# Side-chain substitutions in a minibinder against FlgN

The target is the flagellar protein FlgN from Motiliproteus, possibly a single domain of it.

Target sequence: MKEKILLTRQFCELIDKGSQILAALCRLSEQEKTAIEQIDATALQSCVTEKQKQLELLAENTLQRNEALVGLGFSADDKGLEQLQASLPPAIANQVDSRWQRLRQSLEKAAELNQRNEQIVQRSQHNLGHLISILQGHSGRSTIYNDAGYKGNYSAQNRLGKA

Starting binder, 87 residues: MEREEAATIFELAALLAKLVRRYKRAPDDPDARRIKRAMERARKRYKKLMIQYIIFTVLVLMAEGGSDDEEGVEIVAKLKEKLKDLS

All structures and outcomes here are computed, so every statement about binding is a prediction from a modelled interface.

The starting design lays its second helix along the target's helices. At one end, binder M39 and R43 meet target I132. In the middle, binder Y46, L49, M50 and Y53 cover the surface around target V121, and Y53 hydrogen-bonds to target E32. Farther along, binder F56, L59 and V60 reach a hydrophobic area around target L55 and L107. The binder's first helix adds contacts with target L131 and L135.

Substitutions always refer to the binder. Each trial modifies the current lead, initially the starting design, and is compared with it.

## Trial 1: E40Q/A63K

E40Q/A63K is predicted to be severely damaging, and no reliable complex emerges. Binder E40 has no lasting contact, whereas A63 sits against target L107 and hydrogen-bonds to target R65 through its backbone. A lysine's positive charge may suit that setting poorly, though the paired substitutions cannot be separated.

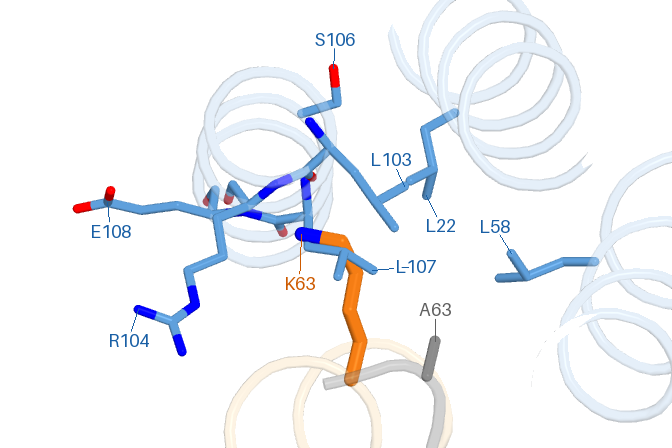
A63K overlaid on the earlier pose near target L58, R104 and L107, with the old side chain gray, the new one orange and target residues blue. The close-ups each come from a single predicted structure, whose polar contacts are dashed; the text counts only contacts that most of the models share.

## Trial 2: R21W/L59Q

With R21W/L59Q, the modelled interaction gets weaker. Binder position 21 stays off the interface. Glutamine at 59 keeps the leucine's contact with target L55 but loses target A59, and binder Q52 loses its hydrogen bond to the target V48 backbone. A polar amide plausibly matches this hydrophobic patch less well.

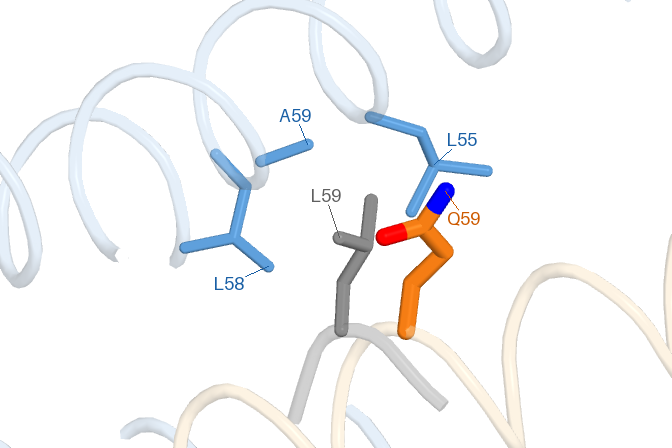
L59Q beside target L55, L58 and A59.

## Trial 3: E11W/K24V

E11W/K24V is predicted to be tolerated. Both first-helix positions acquire contacts, tryptophan with target E37 and I39, and valine with target I134. The extra contact brings no clear gain, so the lead stays.

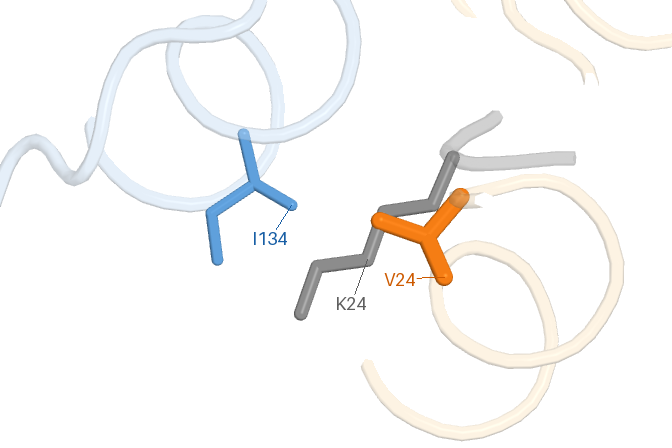
K24V near target I134, with the old binder overlaid on the new pose.

## Trial 4: M50P/E64N

The calculation strongly disfavors M50P/E64N and cannot place the binder with confidence. In the lead, M50 lies against target E118, V121 and Q122, and E64 against target L107. Proline lacks the backbone NH that a helix needs, so distortion of the main binding helix is a likely explanation, although E64N may contribute.

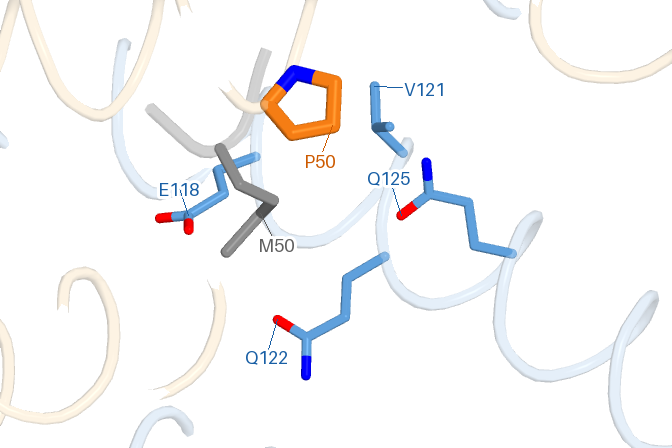
M50P with target E118, V121, Q122 and Q125.

## Trial 5: E4W/M50F

E4W/M50F leaves predicted affinity about level. Binder position 4 remains free of the target. Phenylalanine at 50 keeps the methionine's partners and also reaches target Q125, suggesting room for a bulky, helix-compatible side chain. The lead is unchanged.

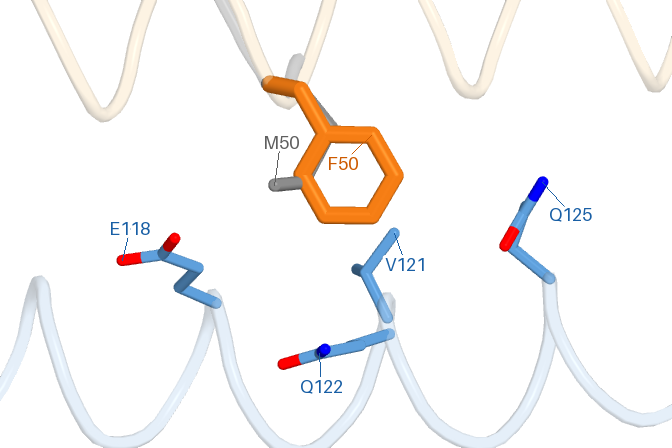
M50F with target E118, V121, Q122 and Q125.

## Trial 6: E40R/R45E

E40R/R45E is predicted to be advantageous and becomes the current lead. Arginine at 40 reaches target I132, which the glutamate does not, perhaps using the hydrocarbon part of its longer side chain. Glutamate at 45 retains target L44 and adds target Q45. The binder also repositions, letting its T8 hydrogen-bond to target K33 and E37. Neither charge reversal can be credited alone.

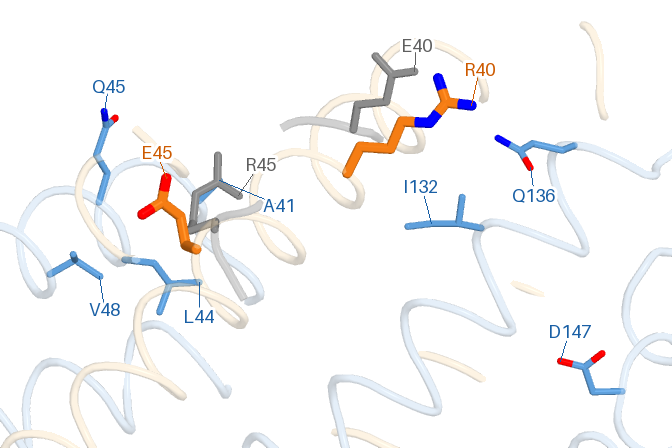
E40R and R45E with target L44, Q45 and I132.

## Trial 7: Q52N/F56W

Predicted affinity falls sharply with Q52N/F56W, leaving no dependable binding geometry. In the lead, Q52 hydrogen-bonds to target Q52 and the target V48 backbone, while F56 nestles among target L22, L25, L55, L58 and A110. Asparagine may be too short for those bonds, tryptophan too large for that space, or both.

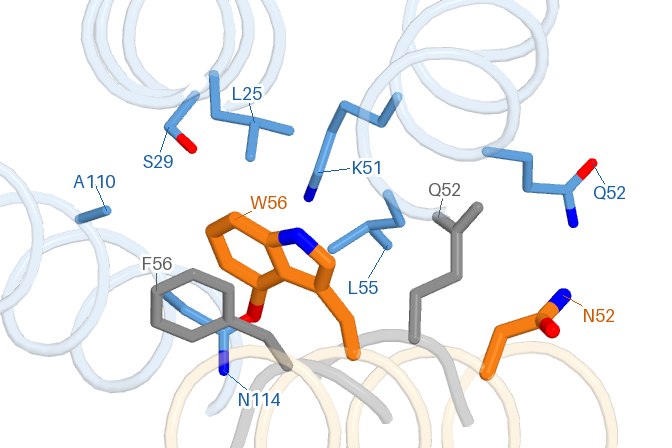
Q52N and F56W among target L25, K51, Q52, L55 and A110.

## Trial 8: E4H/Y53Q

The calculation is roughly indifferent to E4H/Y53Q, and the lead stays. Binder position 4 gives up only fleeting contacts. Glutamine at 53 preserves the tyrosine's hydrogen bond to target E32 and the backbone bond to target N114, while losing target N117 and V121. The aromatic ring therefore seems dispensable.

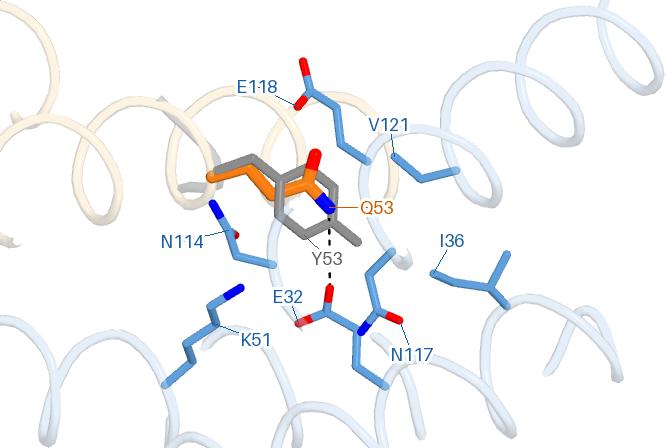
Y53Q with target E32, N114, N117, E118 and V121.

## Trial 9: L12F/A63M

L12F/A63M is predicted to be tolerated, without displacing the lead. Phenylalanine at 12 adds target S124 to the leucine's contacts with target I36, E37 and I39. Methionine at 63 rests against target L58, T62 and L107, though binder T8 loses its hydrogen bonds. Since a long neutral side chain fits at 63, size alone probably does not explain trial 1.

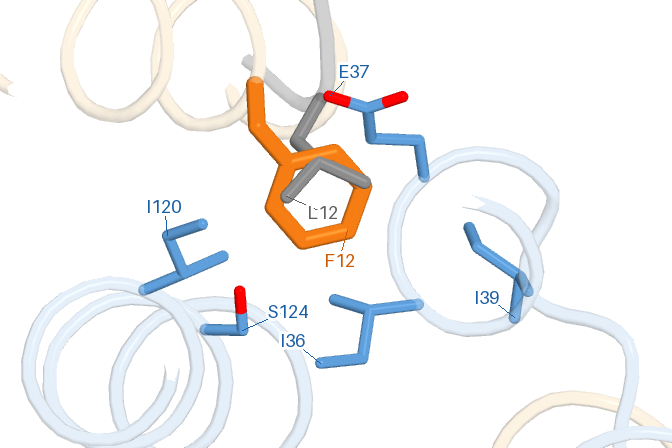
L12F beside target I36, E37, I39 and S124.

## Trial 10: A13L/M62Q

A13L/M62Q is disfavored by the calculation. Leucine at 13 makes a new contact with target L128, and position 62 only grazes the target before and after. The binder moves, however, and its T8 loses the hydrogen bonds to target K33 and E37. Added bulk at 13 may push the first helix out of place.

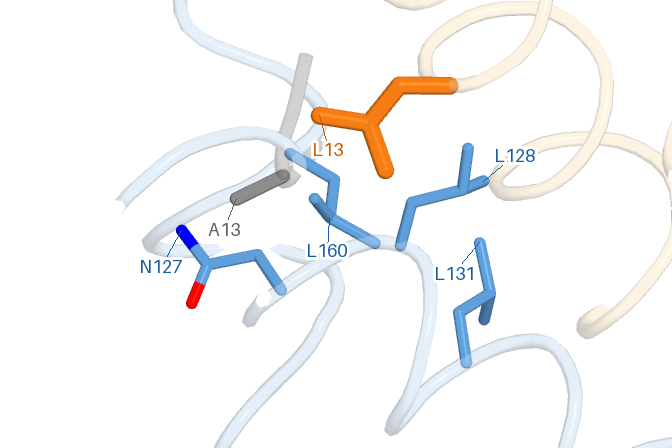
A13L near target N127, L128 and L131, with the old binder overlaid on the new pose.

## Trial 11: A42L/Y53L

With A42L/Y53L, the modelled interaction gets stronger, and this design becomes the current lead. Leucine at 42 turns the alanine's marginal contact with target L128 into a steady hydrophobic one. Leucine at 53 gives up the hydrogen bond to target E32 but keeps target N117, E118 and the backbone bond to target N114.

In the adjusted pose, binder T8's bonds give way to a backbone hydrogen bond between binder I9 and target E37. Better hydrophobic packing could explain the gain, but neither substitution is tested alone.

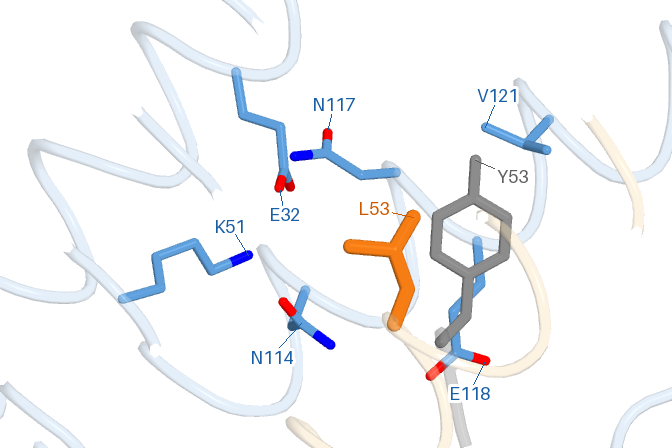
Y53L near target E32, N114, N117 and E118, with the old binder overlaid on the new pose.

## Trial 12: I9L/L59I

Predicted affinity falls with I9L/L59I. Position 9 keeps its backbone bond to target E37, and position 59 keeps target L55 while adding target L58. The local contacts do not explain the decline. The losses lie elsewhere, as binder R40 leaves target I132 and binder R43 leaves target Q125 and G129.

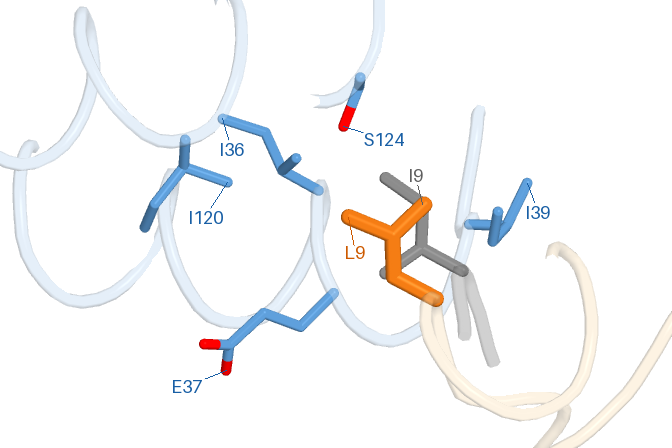
I9L beside target I36, E37 and I39.

## Trial 13: M39L/Y46V

M39L/Y46V is predicted to be damaging. Binder M39 spans target L128, L131, I132 and L135, whereas leucine retains only I132. Valine at 46 loses the tyrosine's contact with target V121. Both replacements have less reach and probably cover this hydrophobic surface less completely.

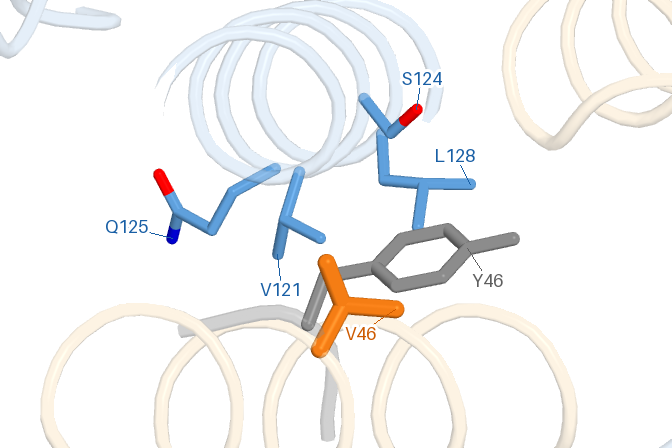
Y46V with target V121, S124, Q125 and L128.

## Trial 14: K24P/T57N

The modelled interaction gets much weaker with K24P/T57N. Proline at 24 loses target I134 and may disrupt the first helix, at a position that accepts valine in trial 3. Binder T57 hydrogen-bonds to target N114 and E118, but asparagine only brushes N114. Either change could be costly.

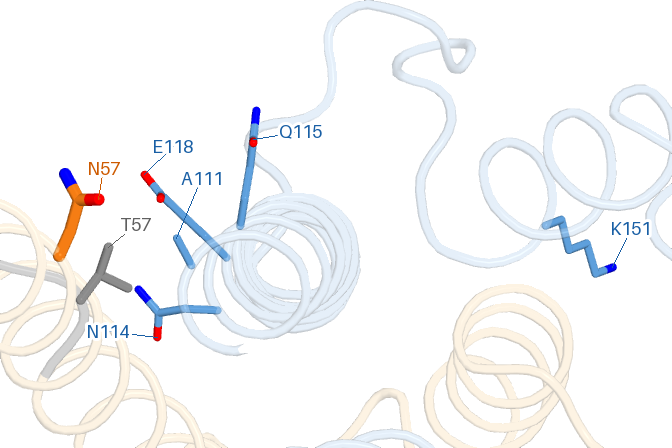
T57N near target N114, Q115 and E118.

## Trial 15: A32D/K47R

A32D/K47R is strongly disfavored by the calculation. Arginine at 47 gains a salt bridge to target D147 and contact with target Y145, yet binder I9 loses its bond to target E37 and binder V20 leaves target L131. Aspartate at 32 loses the alanine's faint contact with target L135. Its charge and low helix propensity may be responsible, though the contacts leave this uncertain.

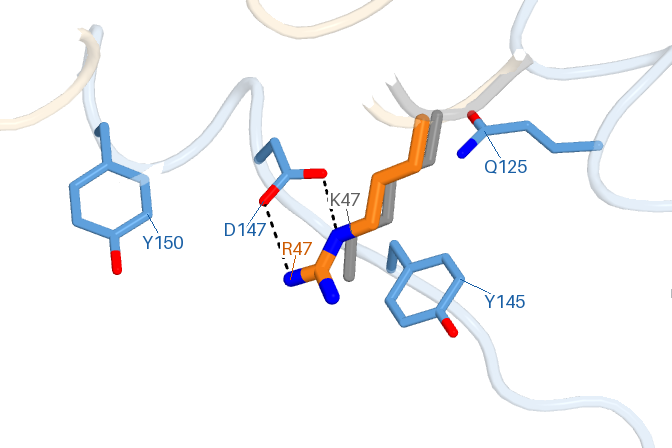
K47R with target Y145, D147 and Y150.

## Trial 16: S67G/K80F

For S67G/K80F, predicted affinity falls. Glycine in the binder's loop keeps the backbone bond to target A76 and adds one to target N66, while phenylalanine at 80 newly meets target L55 and E56. These gains do not account for the outcome. The first helix's loss of target E37 and I134 as the binder resettles may matter more.

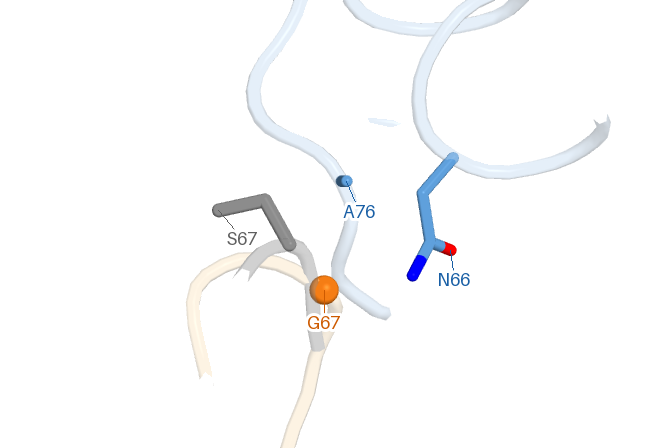
S67G beside target N66 and A76.

## Trial 17: A13K/Y46V

A13K/Y46V weakens the modelled interaction. Lysine at 13 reaches target L131, but valine at 46 loses target V121 and S124, and binder I9 again parts from target E37. Together with trials 10 and 13, this suggests keeping 13 small and 46 large, although each change comes with a partner.

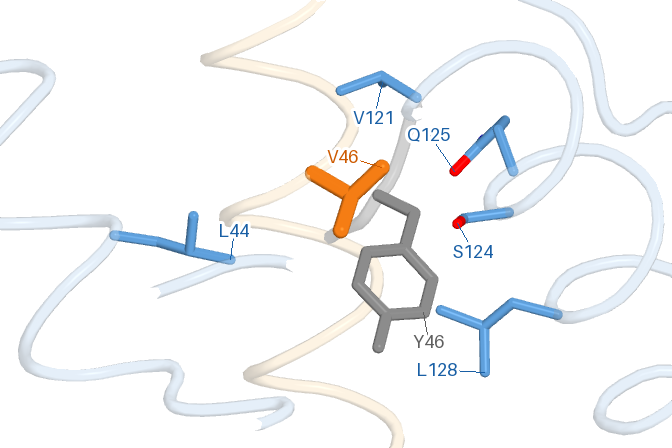
Y46V with target L44, V121, S124, Q125 and L128.

## The final design

The best design comes from trial 11 and carries E40R/A42L/R45E/Y53L. The calculation favors it far above the start and models its interface with confidence.

Final sequence: MEREEAATIFELAALLAKLVRRYKRAPDDPDARRIKRAMRRLRKEYKKLMIQLIIFTVLVLMAEGGSDDEEGVEIVAKLKEKLKDLS

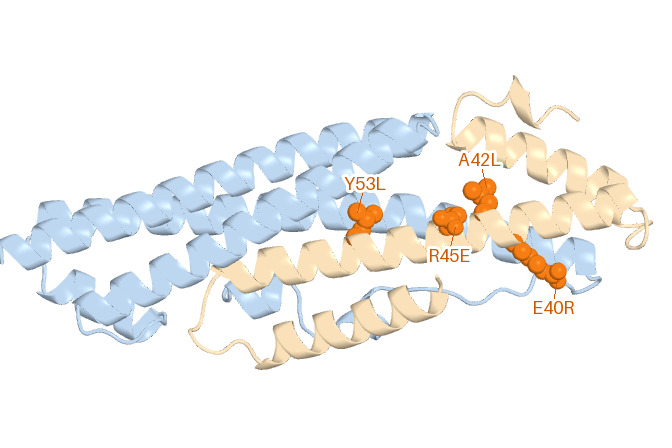
The final complex, with the target pale blue, the binder pale orange and side chains that differ from the start as orange spheres.

## What this target wants from a binder

The predictions favor an unbroken second helix with long or hydrophobic side chains covering target V121, L128, L131, I132 and L135. Binder M39, R40, L42, R43, Y46 and L49 fill that role, alongside the favored glutamate at 45. Position 50 accepts methionine or phenylalanine, and 53 needs no aromatic ring.

Farther along, they favor keeping binder Q52, F56 and L59 near target L55, and T57 for hydrogen bonds to target N114 and E118. The first helix contributes through V20 on the hydrophobic patch and I9's backbone bond to target E37. In the final model, binder V58, L61, D69 and I75 also gather around target Y154, though no trial varies them.

Because substitutions come in pairs, the cautions are inferences. The predictions argue against helical prolines, charge at 32 or 63, bulk at 13, shorter side chains at 39, 46 or 52, and a larger ring at 56. They also favor judging the whole interface, since a new local contact often comes with losses elsewhere.